# Sequence edits in an antibody Fv against a DUF218 domain-containing protein

A glutamate on a helix marked the modelled binding site, where an arginine, a lysine and a threonine of the starting antibody Fv converged on it. The target was a DUF218 domain-containing protein from Micromonosporaceae.

Target sequence: MLPGTPGLTLADVTHVLIPGYGRDADATALTSGGVDRCRTALALHRSLNRGLIVCSGYKSPADHTGAPQSIDGCSYQGVPEADLMRAWLVETGADPASIRVERRSVDTVTNLLRSDLWFGDERPVAIVSHRSHLRRILSVIAPRTLRRPYLGVVVPGGPPRENPALLPMSRLITAFLPGGAAAVPEATRRADRLWRAAGLLGRRS

Starting design: VH: QVQLVESGGGLVKPGGSLRLSCAASGFTYKRYLETWIRQAPGQGLEWVSYIIPKTGKTYYADSVKGRFTISRDNAKNSLFLQMNSLRVEDTAVYYCARTSVITHSVVWGQGTTVTVSS VL: DIQMTQSPSSLSASVGDRVTITCRASQSIGDELNWYQQKPGKAPKLLIYAADSLESGVPSRFSGSGSGTDFTLTISSLQPEDFATYYCQQDLDWPKITFGQGTRLEIK

Structure prediction before any mutation:
Amino acid sequence: MLPGTPGLTLADVTHVLIPGYGRDADATALTSGGVDRCRTALALHRSLNRGLIVCSGYKSPADHTGAPQSIDGCSYQGVPEADLMRAWLVETGADPASIRVERRSVDTVTNLLRSDLWFGDERPVAIVSHRSHLRRILSVIAPRTLRRPYLGVVVPGGPPRENPALLPMSRLITAFLPGGAAAVPEATRRADRLWRAAGLLGRRS
Amino acid sequence: QVQLVESGGGLVKPGGSLRLSCAASGFTYKRYLETWIRQAPGQGLEWVSYIIPKTGKTYYADSVKGRFTISRDNAKNSLFLQMNSLRVEDTAVYYCARTSVITHSVVWGQGTTVTVSS
Amino acid sequence: DIQMTQSPSSLSASVGDRVTITCRASQSIGDELNWYQQKPGKAPKLLIYAADSLESGVPSRFSGSGSGTDFTLTISSLQPEDFATYYCQQDLDWPKITFGQGTRLEIK
């Protein structure tokens, strides 16, 4: 585990958050890394025996894979990663009623900002992700976005480092965000601009 | 494309049993769950039970738990609801529905009427 | 469980009228609200999803609004085929779908 909010332990945690990892080449399935995040999150949620799992992510703005999909009548490019996560969890035995889907976020910053709205309370959350991703989340993103106590739960494996541009981009997206309801649209605008530019460099969010 | 047809409704006395069936035509295994939803006369819609075909896991509304059993026959692409210890308040039109786990799109059957009366 | 309460339970209106139906959730459901139309002897038909998004093939006179706990279905100019019962339905606890009690819209 990686510490977040001071003094928080796994015994205090109620909810689980799964940020997106990326979609397969056709945007119809999770990658193996996405599956590993879901597997770890499900094991944690079963151990907690309470709270919600929030699956969070649509796609990066630079990701143009996948055929058009209609989900709840909305048009998406490929299947949003959050829906793929929920499908995997349900098909692996999770109770569908304990799962929430946040399918509009375009990067890790918007994963956290948007997902905070889906828990229905202010109870502590475990963010389940790979170690290098959690370092960026816990050092920059979560302190500037989440309105609840948090900690990280590490998924084994994954790359030992992230692309070094991701940290300064996360700082730019989160810098001086407006309070309240304006935070989400502003962070989304910044993420769309920065990630489209970063897509020319072949980078994951 | 997929059609759902319910059958097995009828008149039954309180304490009796009925077995509802829902046949799906055009079956292709997909990522979705199946649900029974009922509508009492002059009332709104109420979910009754759902099943996850891939895992076989089942869930029930509190009002029917212990009395109703949802099941599938995958070979026949058929969904069932075994209703035991029927009460007058179980009188309703029963719909089967299929809901995509991915898109949440819903296909409804036509409904079958269950009347529980002395 | 999330309770959905519709208002009014019934109303009478004339062709051409603007009609408004409201729905309240017992707790915040974000935008996870759908509107259904049901005619006698038929299964419900989806009109609006995600609070404000129109289902394919549904006339543009139908619109939805709201978020959190308070939601509204509006029919801008009522047509003869619009006389039906309307249900709101929360999708947050999917697949534990919870419907409102319905609003019966009758021709005057």

All structures were computed and each edit's effect was inferred from the modelled interface, so nothing was measured. Binder residues are marked HC (heavy chain) or LC (light chain) and numbered sequentially along each chain.

## Round 1: HC T55->G

HC T55, in CDR-H2, rested against target E91. With glycine there, the binder was predicted to bind less avidly than the starting design. The variant could not be placed reliably, but losing the side chain may have removed packing and loosened the loop.

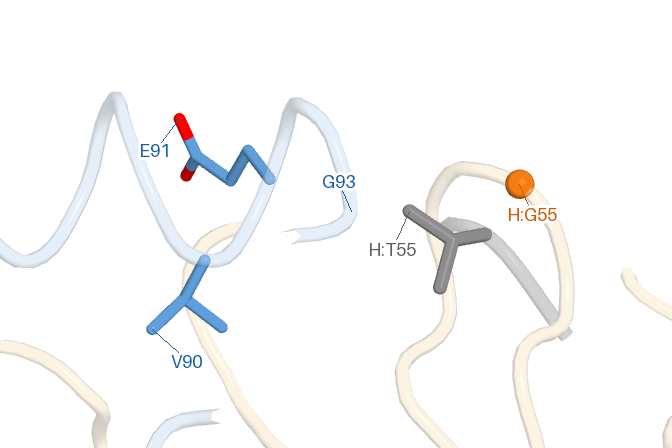
HC T55->G near target V90, E91 and G93, with the old side chain gray, the new residue orange and target residues blue. In every panel, a dashed line is a polar contact in that particular model; the discussion ignores those that don't recur across predictions.

## Round 2: HC Y59->F

HC Y59, in CDR-H2, lay against target D95 and P96. With phenylalanine, predicted affinity stayed about where it was, and the working design kept tyrosine. The new ring touched both residues, suggesting that the hydroxyl added little.

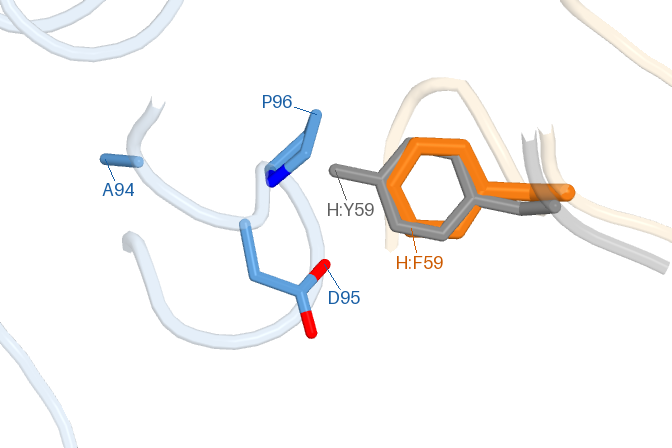
HC Y59->F beside target A94, D95 and P96.

## Round 3: HC R31->Y and HC Y50->L

HC R31, in CDR-H1, formed a salt bridge with target E91, while HC Y50, in CDR-H2, contacted target P96. Predicted affinity after both edits was greatly reduced. No dependable pose emerged. Losing the charge pair, the aromatic packing or both could have been responsible.

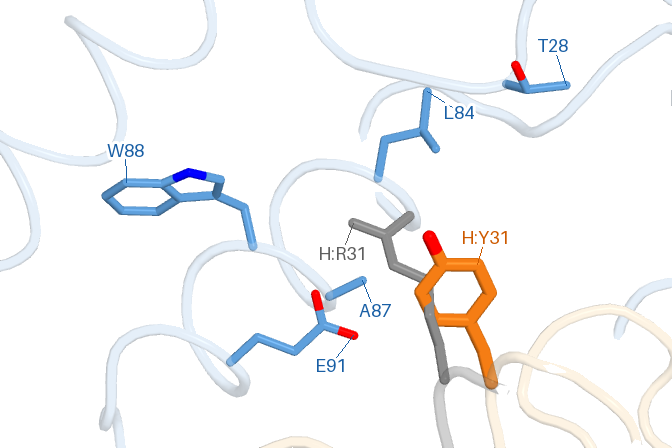
HC R31->Y, laid onto the earlier pose, near target A87, W88 and E91.

## Round 4: HC T103->D

HC T103, in CDR-H3, touched target I71 and shared a backbone hydrogen bond with target D72. With aspartate, the binder was expected to bind far less avidly. Its placement was uncertain, although a carboxylate would probably suit neither the nonpolar isoleucine nor the acid beside it.

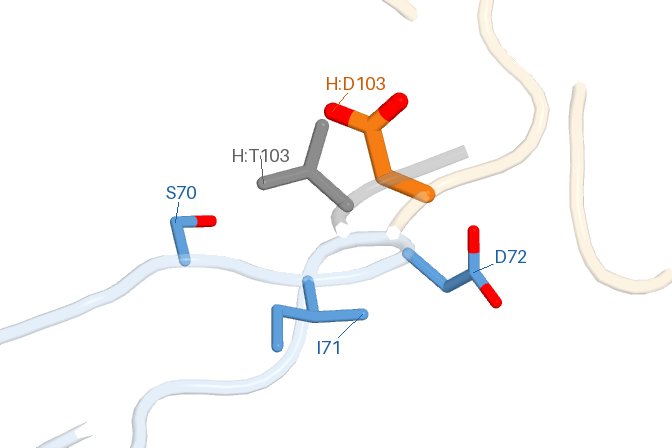
HC T103->D beside target S70, I71 and D72.

## Round 5: HC V101->I

HC V101, in CDR-H3, sat on A87 of the target helix. With isoleucine, modelled affinity rose, and the edit entered the working design. The contact partner stayed the same, so the extra carbon may simply have filled the space over the small alanine more fully.

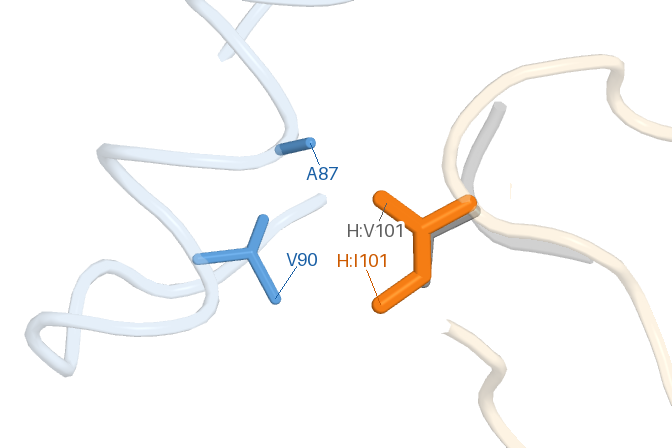
HC V101->I beside target A87 and V90.

## Round 6: HC Y59->N and HC I102->Y

HC Y59 covered target D95 and P96, and HC I102, in CDR-H3, met target V79. Computed affinity after these edits was sharply reduced. The binding mode was unresolved. Asparagine removed a ring from the proline, and tyrosine may have crowded CDR-H3, but the effects could not be separated.

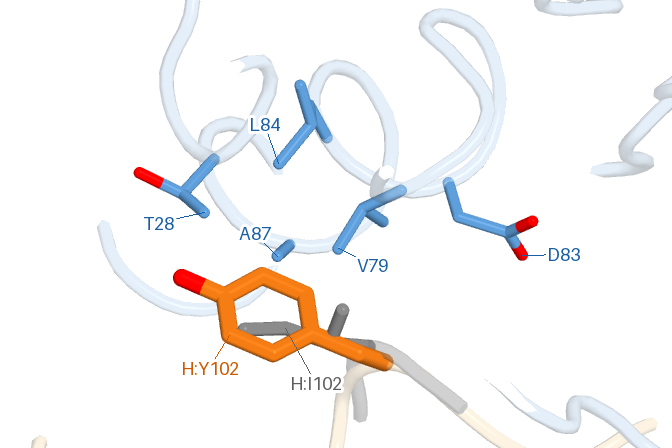
HC I102->Y near target V79, D83, L84 and A87.

## Round 7: LC D31->Y and LC L92->E

LC D31, in CDR-L1, formed a salt bridge with target R104, and LC L92, in CDR-L3, leaned on target R100 and W118. With both replaced, the binder was predicted to bind much less avidly. The new contacts could not be assigned. Removing a charge pair, placing an acid near the tryptophan, or both might explain the loss.

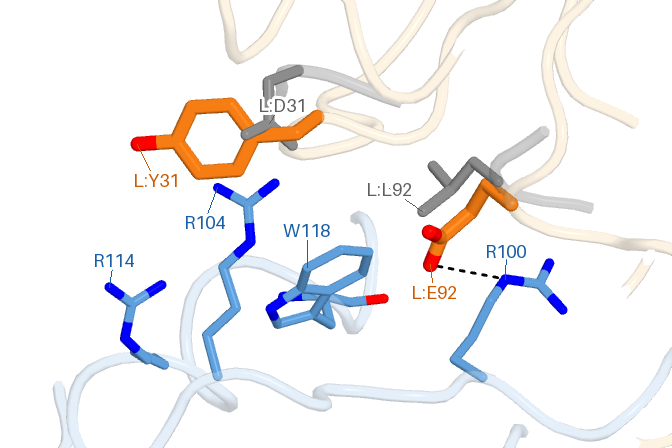
LC L92->E and LC D31->Y near target R100, R104, R114 and W118.

## Round 8: HC T103->L and LC G30->M

HC T103 touched target I71, whereas LC G30, in CDR-L1, had no consistent partner. With leucine and methionine, predicted affinity rose, and both were carried forward. HC L103 only grazed target residues 69 to 72 and V79, while LC M30 settled against target L117 and W118. The added nonpolar contact was a plausible cause, though neither edit was tested alone.

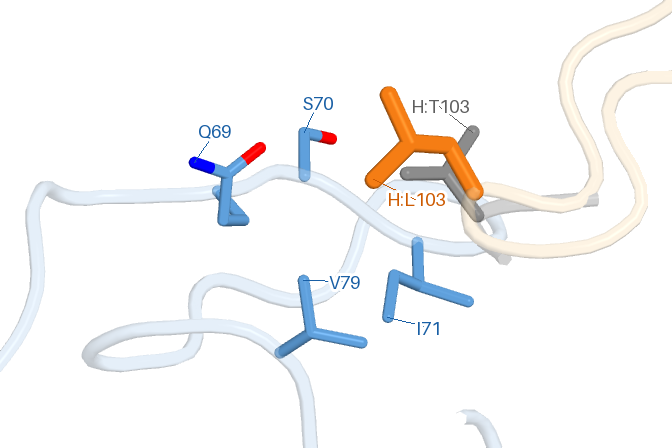
HC T103->L near target Q69, S70, I71 and V79.

## Round 9: LC L92->E

LC L92 now lay against target R100. Modelled affinity after the change to glutamate was greatly reduced. LC E92 gained a salt bridge and a backbone hydrogen bond with that arginine, but HC Y50 and HC Y59 lost contacts with target D95, and HC H104 lost its hydrogen bond to target R86. The new charge pair probably could not repay these losses and the cost of stripping water from a carboxylate. This edit may also have accounted for much of the round 7 result.

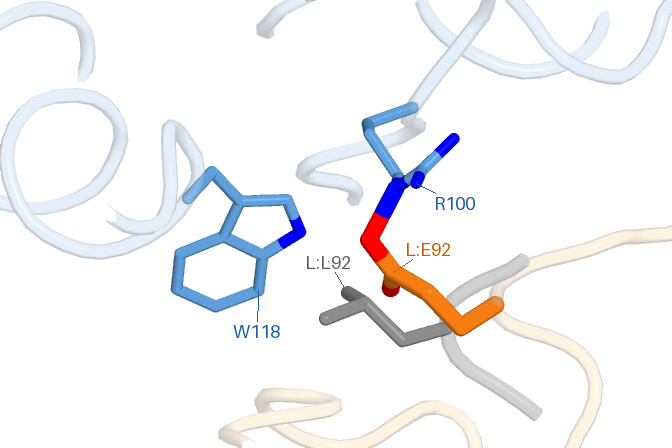
LC L92->E beside target R100 and W118.

## Round 10: LC M30->W

LC M30 contacted target L117 and W118. With tryptophan, the binder was expected to bind less avidly. The indole kept both partners and reached target R114 and V184, while HC H104 lost its hydrogen bond to target R86. Despite touching more residues, so bulky a group may have disturbed the fit elsewhere.

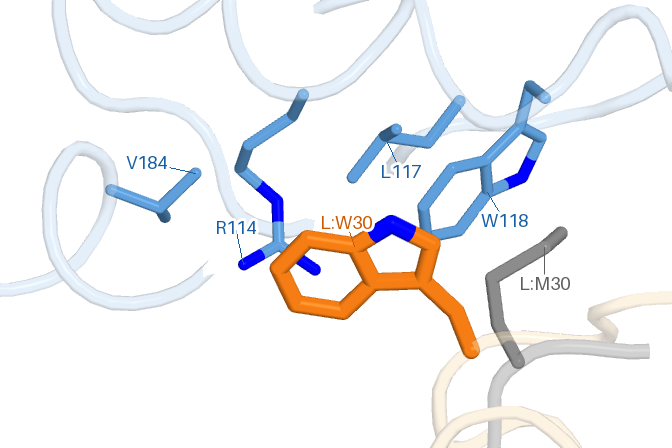
LC M30->W among target R114, L117, W118 and V184.

## Round 11: HC I52->L and LC M30->F

HC I52, in CDR-H2, met target V90, and LC M30 met target L117 and W118. With both edits, computed affinity stayed roughly level, and neither was kept. HC L52 touched target V90 and P96, and LC F30 retained the methionine's partners. The heavy chain gained contacts at target D72 but lost some at target E91 and G93. Both hydrophobic replacements seemed tolerated, although opposing effects could have cancelled.

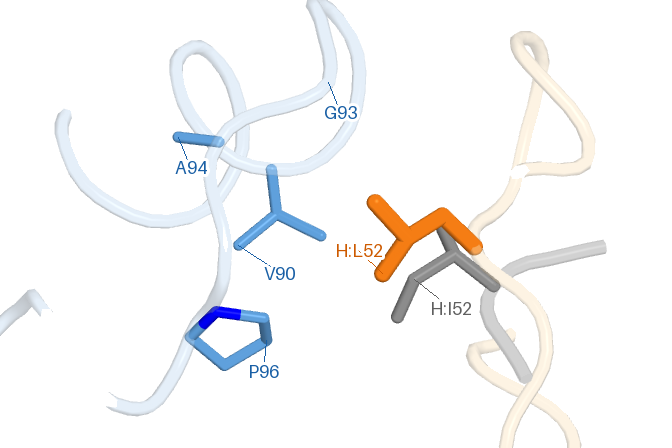
HC I52->L near target V90, G93, A94 and P96.

## Round 12: LC E55->Q

LC E55, in CDR-L2, only brushed target G73. Predicted affinity after the change to glutamine was improved, and the edit joined the working design. LC Q55 made no lasting contact, so direct interactions did not explain the gain. Elsewhere, HC V2 and HC T28 engaged target D72, while some CDR-H2 contacts with target D95 and P96 disappeared. Removing a negative charge near the loop bearing target D72 may have favored this arrangement.

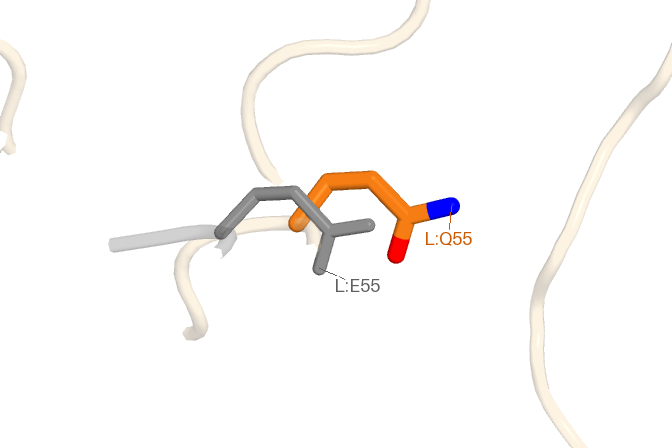
LC E55->Q, with the old binder laid onto the new pose and no target residue close enough to draw.

## Round 13: HC K54->Y

HC K54, in CDR-H2, lay against target E91. With tyrosine, the binder was predicted to bind far less avidly. The ring still touched the glutamate, but HC I101 lost the contact it had by then made with that residue. The lysine's positive charge probably mattered here, even without a salt bridge in the working design.

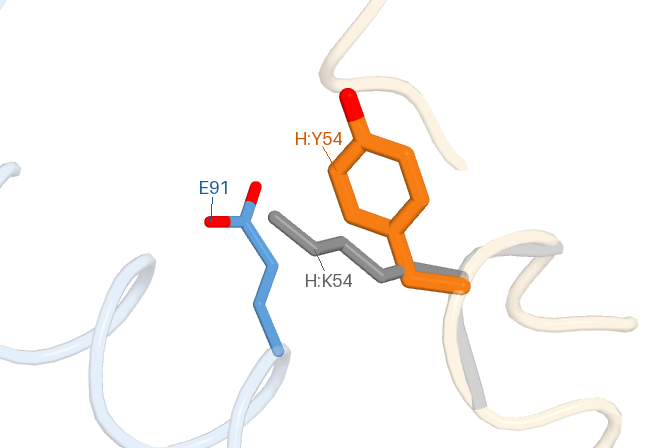
HC K54->Y beside target E91.

## Round 14: HC R31->S and HC K54->N

Both old residues touched target E91, with HC R31 forming a salt bridge to it and a hydrogen bond to the backbone of target T28. With serine and asparagine, modelled affinity fell steeply. HC S31 hydrogen-bonded to target E91 and HC N54 to its backbone, while HC T55 and HC I101 lost contact with it. Neutral hydrogen bonds apparently could not replace the positive charges around this acid.

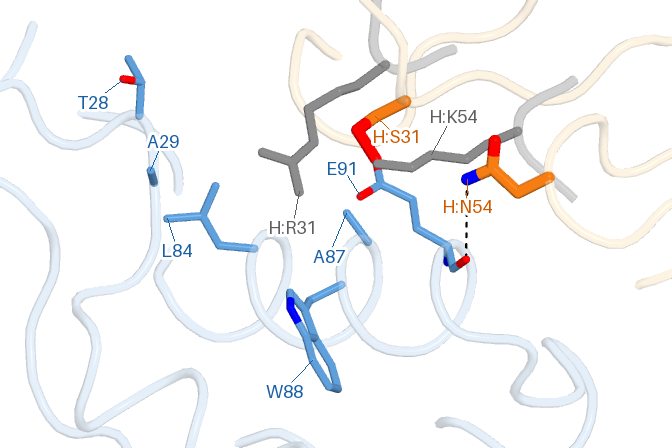
HC R31->S and HC K54->N near target T28, A87, W88 and E91.

## Round 15: LC W94->Q

LC W94, in CDR-L3, covered target V90 and P96. Computed affinity after the change to glutamine was reduced. LC Q94 merely skimmed target R86, P96 and A97, and the binder shifted, losing the contacts of HC V2 and HC T28 with target D72. The broad indole likely helped seat the Fv on this nonpolar patch.

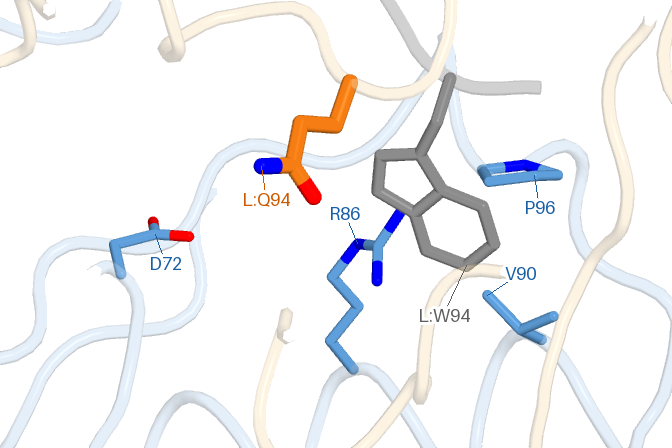
LC W94->Q near target D72, R86, V90 and P96.

## Round 16: HC T28->K and HC R31->Y

In CDR-H1, HC T28 hydrogen-bonded to target D72, and HC R31 paired with target E91. With both edits, the binder was expected to bind much less avidly. In the altered pose, HC K28 found no stable partner, and HC Y31 lay on target A87 and E91 without a salt bridge. The loop had lost its polar links to both acids, and either loss may have contributed.

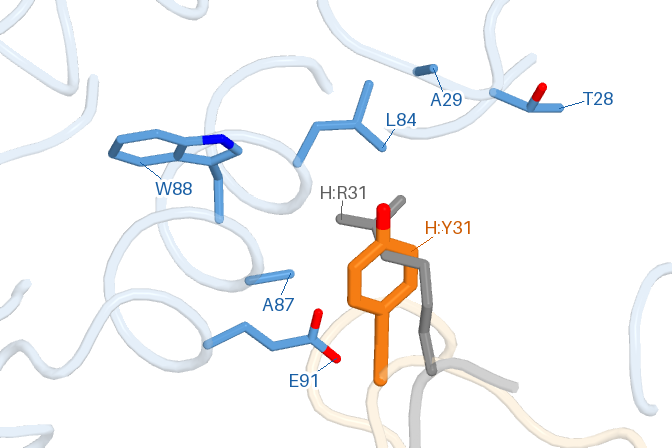
HC R31->Y near target T28, A87, W88 and E91.

## Round 17: LC E32->R

LC E32, in CDR-L1, formed salt bridges with target R86 and R103. With the charge reversed, predicted affinity fell. The binder moved, and LC R32 paired with target D72 and touched target W118, while HC V2 and HC T28 lost their hold on that aspartate. The new salt bridge seemingly did not make up for those given up.

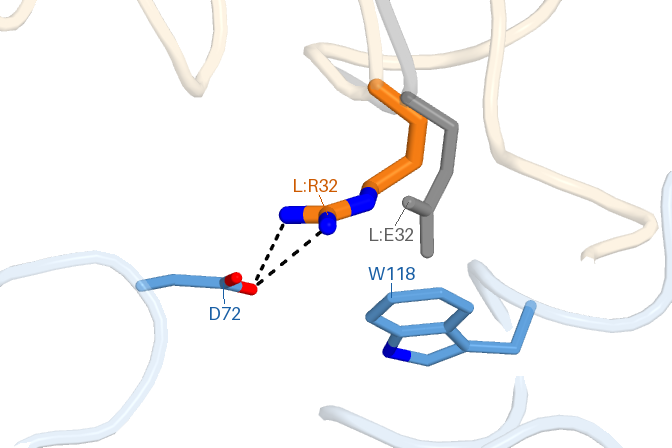
LC E32->R near target D72 and W118, with the old binder laid onto the new pose.

## The final design

The best design carried HC V101->I, HC T103->L, LC G30->M and LC E55->Q, and was predicted to bind far more strongly than the start.

Final design: VH: QVQLVESGGGLVKPGGSLRLSCAASGFTYKRYLETWIRQAPGQGLEWVSYIIPKTGKTYYADSVKGRFTISRDNAKNSLFLQMNSLRVEDTAVYYCARTSIILHSVVWGQGTTVTVSS VL: DIQMTQSPSSLSASVGDRVTITCRASQSIMDELNWYQQKPGKAPKLLIYAADSLQSGVPSRFSGSGSGTDFTLTISSLQPEDFATYYCQQDLDWPKITFGQGTRLEIK

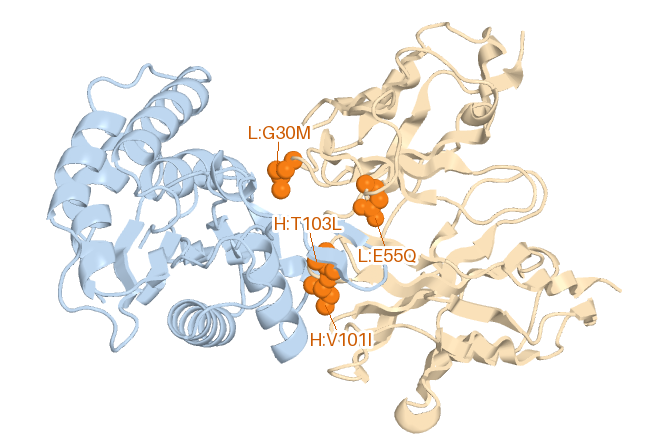
The final complex, with the target pale blue, the binder pale orange and side chains that differ from the start as orange spheres.

## What the target wants from a binder

The predictions favored opposite charges on two parts of the binder. Basic HC R31 and HC K54, supported by HC T55, surrounded target E91. Acidic LC D31, LC E32 and LC D52 faced the cluster of target R86, R103 and R104. Polar HC T28 and HC H104 supplied hydrogen bonds to target D72 and D83, respectively.

Elsewhere the models favored hydrophobic side chains: HC I101 on target A87, HC I102 on target L84, HC L103 on target I71 and Y76, LC M30 on target W118, and LC L92 along target R100. Aromatic rings at HC 59 and LC 94 suited target P96, and neutral glutamine was preferred to glutamate at LC 55.

The predictions argued against removing positive charge around target E91, reversing the charge at LC 32, placing acids at HC 103 or LC 92, and using glycine at HC 55 or tryptophan at LC 30. A new contact or salt bridge was not enough to raise predicted affinity, which appeared to depend on the fit of the whole interface.